# Designing a minibinder against 5-hydroxyisourate hydrolase

This site on 5-hydroxyisourate hydrolase poses a mixed chemical problem. Arginines and histidines lie alongside leucines, a tyrosine and a turn rich in glycine and threonine. A binder has to satisfy the polar groups it strips of water while also covering nonpolar surface.

Target sequence: MSRSHITTHVLDTGTGRPAVGVSARLDRQTPDGWQEVAEGTTDDDGRITSLGPEALEAGTYRIDFETGSYFAAANTETFFPSVSLIFELTDPAQHYHVPLLISPFAYSTYRGS

Starting binder, a 70-residue miniprotein: NKYDIELRITIFDDPESNKYIVLFRFLDKKDLKTPLVIVTFLVKKEDFDKLIDIFTKKAIKELNKWLEQQ

Structure prediction before any mutation:
């Protein structure tokens, strides 16, 4: 299993297709603010399977998705310049799959795993 | 009269999940680029067959609510 501890999958619910080429940044919360852990970009299936190390400490994490640039490349207006998801990694023994469903004027997320 | 509605249903099978994403897109046949209404359901794969009719009814209800506001 050579996938990162945190993975994501971005789906474009407007087109009904994976959202390809969406850049994302993973940060970990510290007392001094957010510390960058990794960056990644969704592949042809809309997935990021290499977003940081294979093992992470418990903590609060944030994924920032550059969804505004994704829609801009498609000449599509969007209400959201970006999407930030903050979540808790409480059990380091578990895998964390954090998908994102996007359209120009709405988004949703759920815990995939 | 104002809209000529086409429904497209897409099922995403995420191998990293025990769930399907069931996507309902209601489009105007005169402009198929941008859906008028999008409704999404997250469902355990084992429950899909028994819940799909309920999802369809709920999605149509959302379309009707949107149409009433136009």
């Amino acid at each position: 299993m050579s996938r990162s501890h945190i993975t994501t999958h971005v789906l474009d619910t407007g087109t009904g297709r994976p959202a390809v080429g969406v850049s994302a940044r993973l940060d970990r919360q510290t007392p001094d603010g957010w510390q960058e852990v990794a960056e990644g970009t969704t592949d042809d299936d809309g997935r990021i399977t290499s977003l940081g190390p294979e093992a992470l400490e418990a903590g609060t994490y944030r994924i920032d998705f550059e969804t505004g640039s994704y829609f801009a490349a498609a000449n599509t207006e969007t209400f959201f310049p970006s999407v930030s998801l903050i979540f808790e990694l409480t059990d380091p023994a578990q895998h964390y799959h954090v998908p994102l469903l996007i359209s120009p004027f709405a988004y949703s997320t759920y815990r995939g795993s | 009269n104002k809209y000529d509605i086409e429904l497209r249903i897409t099922i995403f099978d995420d191998p990293e999940s025990n769930k399907y994403i069931v996507l309902f897109r209601f489009l105007d046949k005169k402009d198929l680029k941008t859906p008028l209404v999008i409704v999404t359901f997250l469902v355990k794969k084992e429950d899909f067959d028994k819940l799909i009719d309920i999802f369809t009814k709920k999605a149509i209800k959302e379309l009707n609510k949107w149409l009433e506001q136009q």

Every structure and binding outcome here is computed, and none has been measured. Each variant is made from the current lead, initially the starting binder, and compared with it.

## 1. Positions 15, 16 and 25

Problem: Do P to V at position 15, E to Y at position 16 and R to I at position 25 make the binder bind better?

Solution: No, predicted binding is far worse, and no reliable complex emerges. In the lead, the binder's loop residue P15 rests on target R47. Its neighbor E16 forms salt bridges with target R3 and R47 and hydrogen bonds with T7 and H95. On the second strand, binder R25 hydrogen-bonds to the backbone of target G14 and T15. Losing both charged side chains probably removes key anchors.

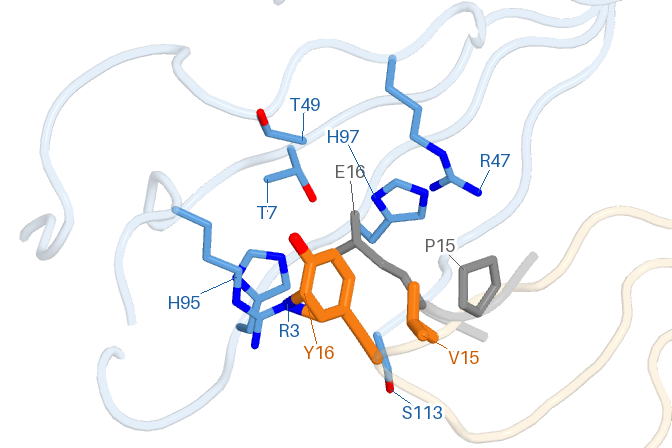
E to Y at position 16 and P to V at position 15 near target R3, R47 and H97, with old side chains gray, new ones orange and target residues blue. In every panel, a dashed line is a polar contact in that particular model; the text counts only contacts that most of the models share.

## 2. Positions 14, 17 and 23

Problem: Would a variant with D to K at position 14, S to N at position 17 and L to A at position 23 bind better or worse?

Solution: Much worse, by prediction, with no trustworthy pose. Binder D14, on the first strand, pairs with target R47 and hydrogen-bonds to H97, so lysine plausibly turns attraction into repulsion. Also at stake are binder S17's hydrogen bond to the target G112 backbone and binder L23's packing on target T13.

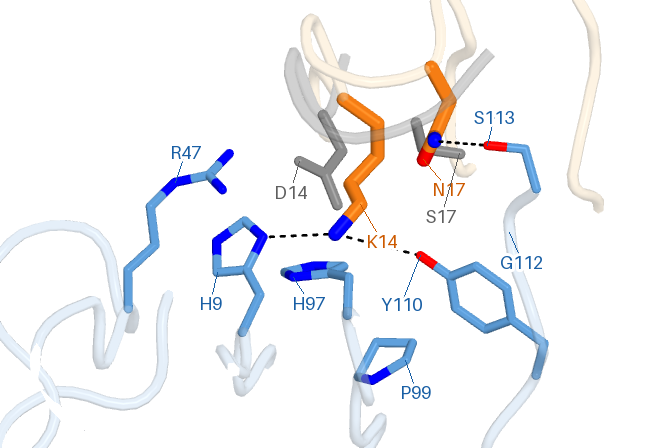
D to K at position 14 and S to N at position 17, with target R47, H97 and G112.

## 3. Positions 14, 16 and 42

Problem: Is the binder improved by D to R at position 14, E to G at position 16 and L to N at position 42?

Solution: It appears not; modelled binding falls sharply and the placement is uncertain. Both acids facing target R47 disappear, and a positive charge replaces one. On the third strand, polar asparagine displaces the leucine that lay against target Y110. Any of these could contribute.

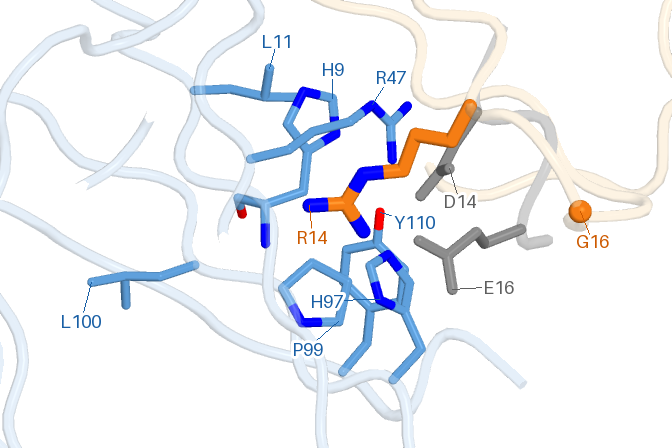
D to R at position 14 and E to G at position 16, overlaid on the earlier design's pose, near target R47 and H97.

## 4. Positions 12 and 14

Problem: Would skipping F to L at position 12 with D to G at position 14 mean missing a better binder?

Solution: No, binding is expected to decline. On the first strand, binder F12 covers target L11 and G16, while leucine reaches only G16. Glycine hydrogen-bonds to target R47 through its backbone but gives up aspartate's salt bridge and its bond to H97. Binder E16 also loses its links to target R3 and T7. New backbone hydrogen bonds from binder P15 apparently do not compensate.

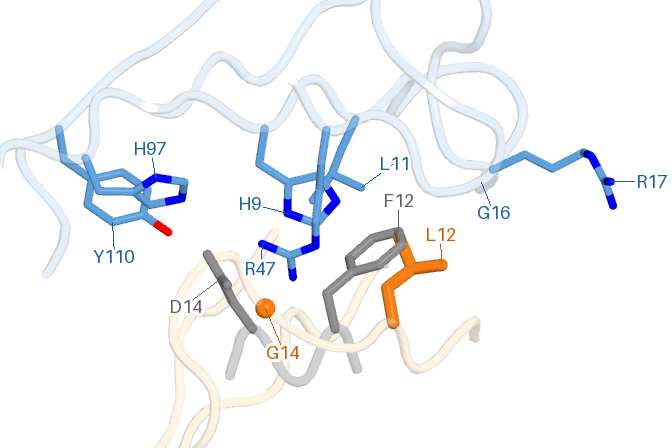
D to G at position 14 and F to L at position 12, with target L11, G16, R47 and H97.

## 5. Positions 17, 25 and 35

Problem: Does binding go up with S to P at position 17, R to S at position 25 and P to Y at position 35?

Solution: No, the prediction is far worse and gives no dependable arrangement. Serine is probably too short to replace arginine at the backbone of target G14 and T15. Proline at 17 lacks a hydrogen-bond donor, and tyrosine adds bulk where the binder's loop residue P35 meets target G14.

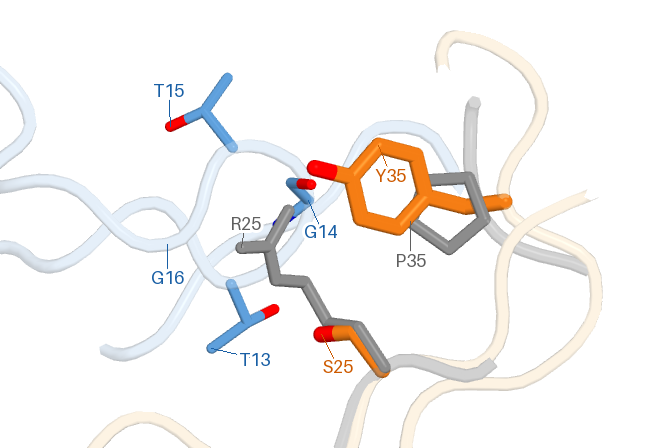
P to Y at position 35 and R to S at position 25, overlaid on the earlier design's pose, beside target T13 through G16.

## 6. Positions 12 and 16

Problem: Is a variant with F to Y at position 12 and E to R at position 16 a stronger or weaker candidate?

Solution: Far weaker in the computation, which finds no convincing complex. Arginine brings positive charge where glutamate paired with target R3 and R47, making repulsion a likely cause. Tyrosine's added hydroxyl near target L11 may also matter.

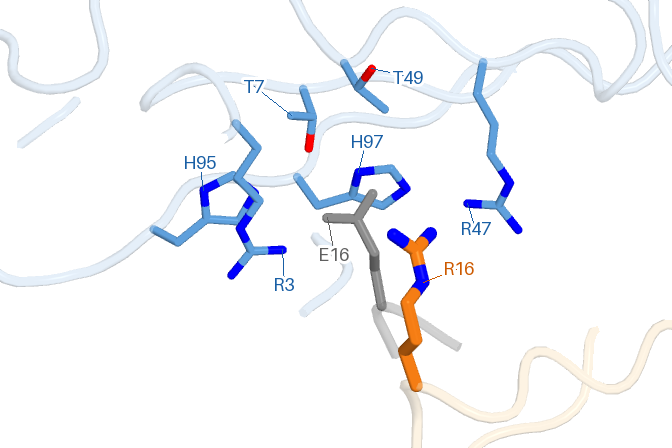
E to R at position 16, with target R3, T7, R47 and H95.

## 7. Positions 16, 25 and 38

Problem: Do E to M at position 16, R to K at position 25 and I to L at position 38 improve the binder?

Solution: It appears not; predicted binding worsens greatly, leaving the pose unresolved. Methionine cannot form glutamate's salt bridges. Lysine keeps the charge but lacks arginine's broad array of donors for the target backbone. Leucine reshapes a third-strand contact with target T13. Even these last, conservative mutations cannot be assumed harmless.

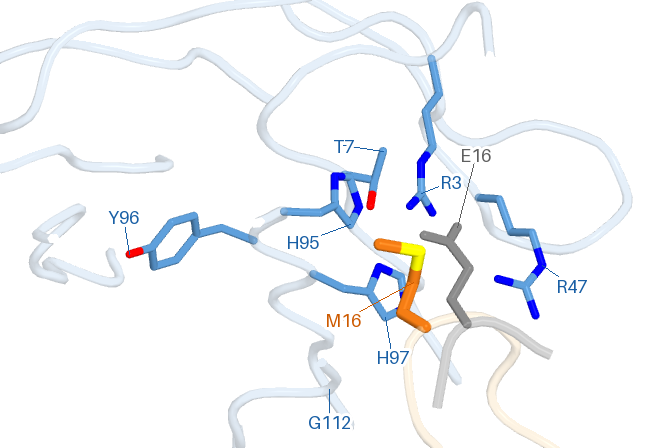
E to M at position 16, overlaid on the earlier design's pose, near target R3, R47 and H97.

## 8. Positions 15 and 40

Problem: Would dropping P to E at position 15 with T to I at position 40 sacrifice a better binder?

Solution: No, it is predicted to bind about the same, so the starting binder remains the lead. On the third strand, isoleucine packs against target T13 and L101, which threonine only grazes. Glutamate lies against target R47 without a salt bridge, and binder D14 and E16 lose theirs to that arginine. Gains and losses may cancel.

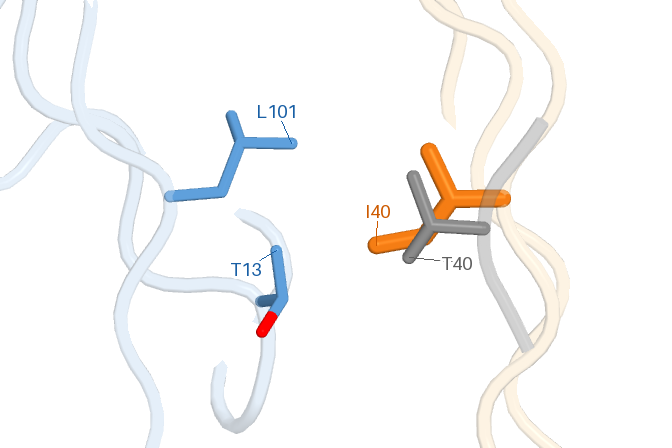
T to I at position 40, with target T13 and L101.

## 9. Positions 15 and 19

Problem: Do P to D at position 15 and K to L at position 19 strengthen binding?

Solution: Yes, predicted binding goes up, and this variant becomes the current lead. Aspartate forms a salt bridge with target R47 where proline only packed, although binder E16 lets go of that arginine. On the second strand, lysine had no lasting partner, whereas leucine settles against target Y110, whose ring suits a nonpolar neighbor. Either mutation could account for the gain.

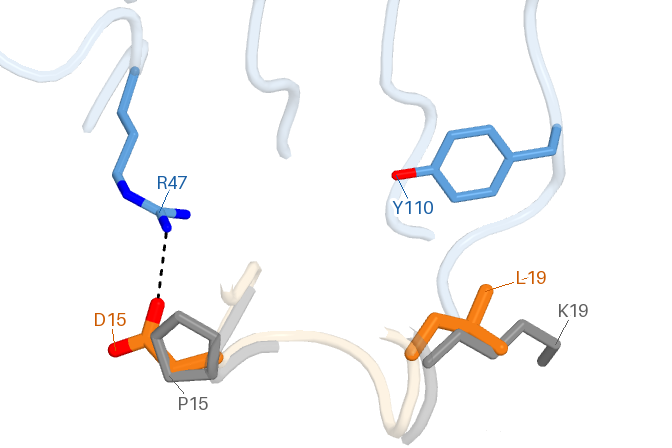
P to D at position 15 and K to L at position 19, with target R47 and Y110.

## 10. Positions 12, 25 and 38

Problem: With F to S at position 12, R to Y at position 25 and I to N at position 38, does binding improve or drop?

Solution: It drops steeply in the model, and no credible pose remains. In the lead, binder F12 covers target L11, G16 and R17, and binder I38 covers target T13. Small polar replacements probably forfeit that packing, while tyrosine is unlikely to reproduce arginine's hydrogen bonds to the target backbone.

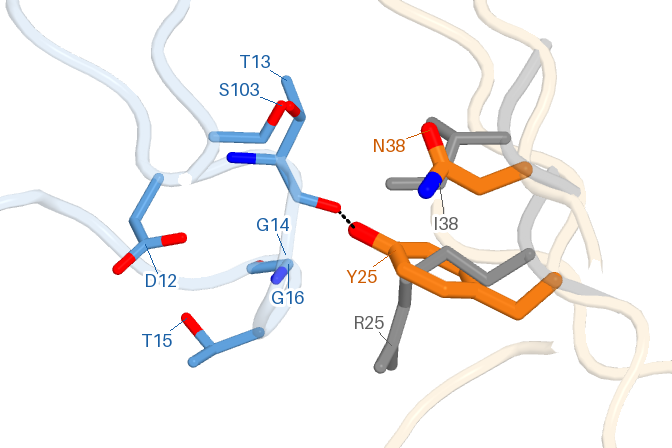
R to Y at position 25 and I to N at position 38, with target T13, G14, T15 and G16.

## 11. Positions 21, 25 and 38

Problem: Is the lead improved by I to V at position 21, R to S at position 25 and I to H at position 38?

Solution: It appears not; computed binding is much worse. Valine, on the second strand, keeps isoleucine's contacts with target L101 and Y110 and adds L11. Histidine still touches target T13. Serine, however, loses arginine's hold on target G14, T15 and G16, making position 25 the main suspect.

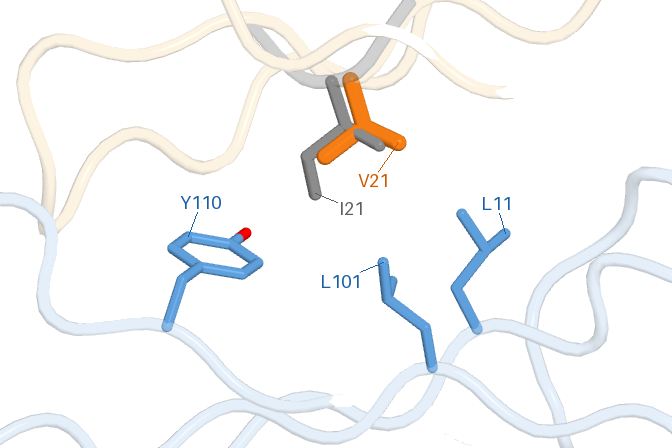
I to V at position 21, with target L11, L101 and Y110.

## 12. Positions 9, 15 and 54

Problem: Would passing over I to M at position 9, D to P at position 15 and I to K at position 54 mean missing an improvement?

Solution: No, expected binding is about the same, and the lead is kept. Binder positions 9, on the first strand, and 54, on the helix, make no sustained target contact before or after. Proline exchanges the salt bridge with target R47 for packing. This suggests that the bridge is dispensable and that binder L19 may explain more of variant 9's gain.

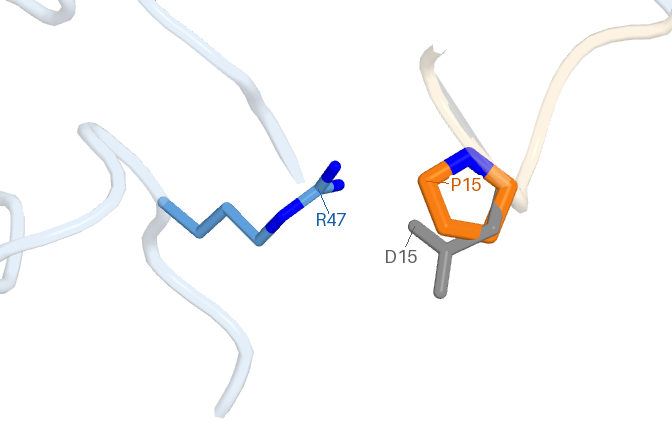
D to P at position 15, with target R47.

## 13. Positions 12, 16 and 38

Problem: Does the binder bind better with F to Y at position 12, E to L at position 16 and I to N at position 38?

Solution: No, it is predicted to bind far worse. Tyrosine keeps target L11 but leaves G16 and R17, hydrogen-bonding instead to target H9 and the D45 backbone. Leucine touches target H97 but loses glutamate's bonds to R3, T7 and H95. Asparagine only brushes target T13 and G14. The new hydrogen bonds seem a poor exchange.

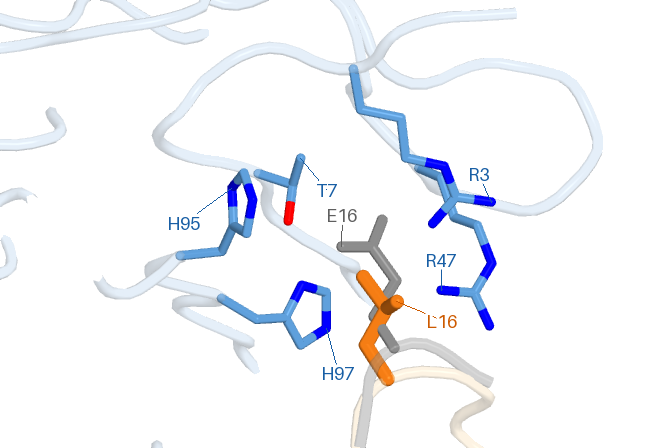
E to L at position 16, with target R3, T7, H95 and H97.

## 14. Positions 12, 16 and 17

Problem: Would F to L at position 12, E to S at position 16 and S to L at position 17 give a better or worse binder?

Solution: Worse; modelled binding drops. Leucine at 12 retains only target L11, and serine at 16 only target H97. Leucine at 17 trades target G112 for H97 and Y110, but this added packing apparently cannot offset the losses, which again include glutamate's polar network.

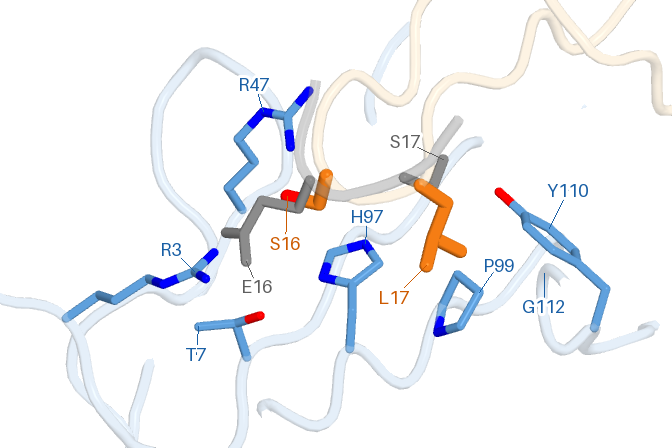
E to S at position 16 and S to L at position 17, with target R3, H97, Y110 and G112.

## 15. Positions 40 and 45

Problem: Do T to N at position 40 and K to P at position 45 improve the lead?

Solution: It appears so; predicted binding improves, and both mutations carry forward. Asparagine scarcely meets target L101 and loses threonine's faint contact with T13. Position 45, on the helix, has no stable target contact either way. Elsewhere, binder D14 gains a hydrogen bond to target Y110 and binder I21 reaches target L11, while other packing is lost. The contacts do not clearly explain the gain.

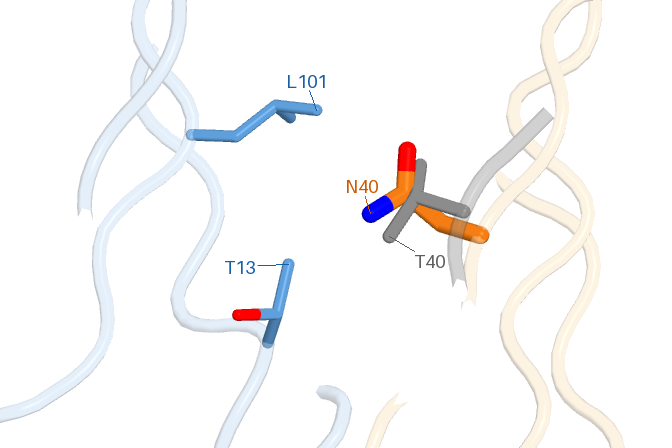
T to N at position 40, with target T13 and L101.

## 16. Positions 12, 27 and 62

Problem: Would leaving out F to M at position 12, L to F at position 27 and E to K at position 62 mean missing a better binder?

Solution: Yes, it is predicted to bind better and becomes the current lead. Flexible, nonpolar methionine keeps target L11 and G16 covered, though it releases R17. Binder positions 27, on the second strand, and 62, on the helix, form no persistent target contact. Binder D14 loses its salt bridge with target R47, and binder I21 leaves target Y110. The contacts offer no clear reason for the improvement.

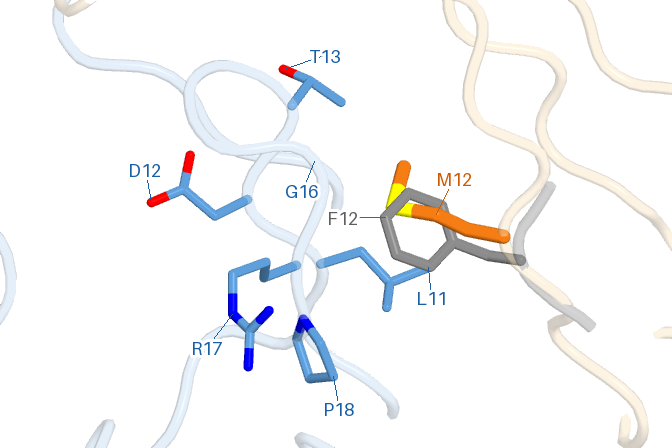
F to M at position 12, with target L11, G16 and R17.

## What this target wants

Variant 16 is the best design overall, combining the mutations of variants 9, 15 and 16. It has a confidently modelled interface and is predicted to bind far better than the starting binder.

Final sequence: NKYDIELRITIMDDDESNLYIVLFRFFDKKDLKTPLVIVNFLVKPEDFDKLIDIFTKKAIKKLNKWLEQQ

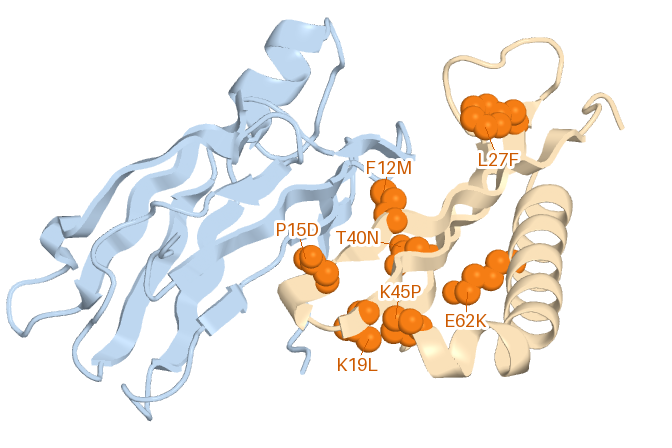
The whole final complex, with the target pale blue, the binder pale orange and side chains that differ from the start as orange spheres.

Since mutations always come in groups, each residue preference is an inference. The predictions favor an acidic patch on the binder facing the target's arginines and histidines. Binder E16 engages target R3, T7 and H95, and binder D14 hydrogen-bonds to target H9, H97 and Y110. At position 15, aspartate pairs with target R47, though proline seems acceptable. Binder R25 supplies a long hydrogen-bond donor for the backbone of target G14 and T15.

Around these anchors, the predictions favor nonpolar side chains: binder M12 on target L11 and G16, binder I21 on target L11 and L101, binder L23 and I38 on target T13, and binder L19 and L42 on target Y110. Binder F27, N40, P45 and K62 accompany predicted gains without an evident interface role.

The predictions argue against replacing binder D14, E16 or R25, especially with positive charge at 14 or 16. They also disfavor leucine, serine or tyrosine at binder position 12, and small or polar substitutes for binder L23, I38 and L42.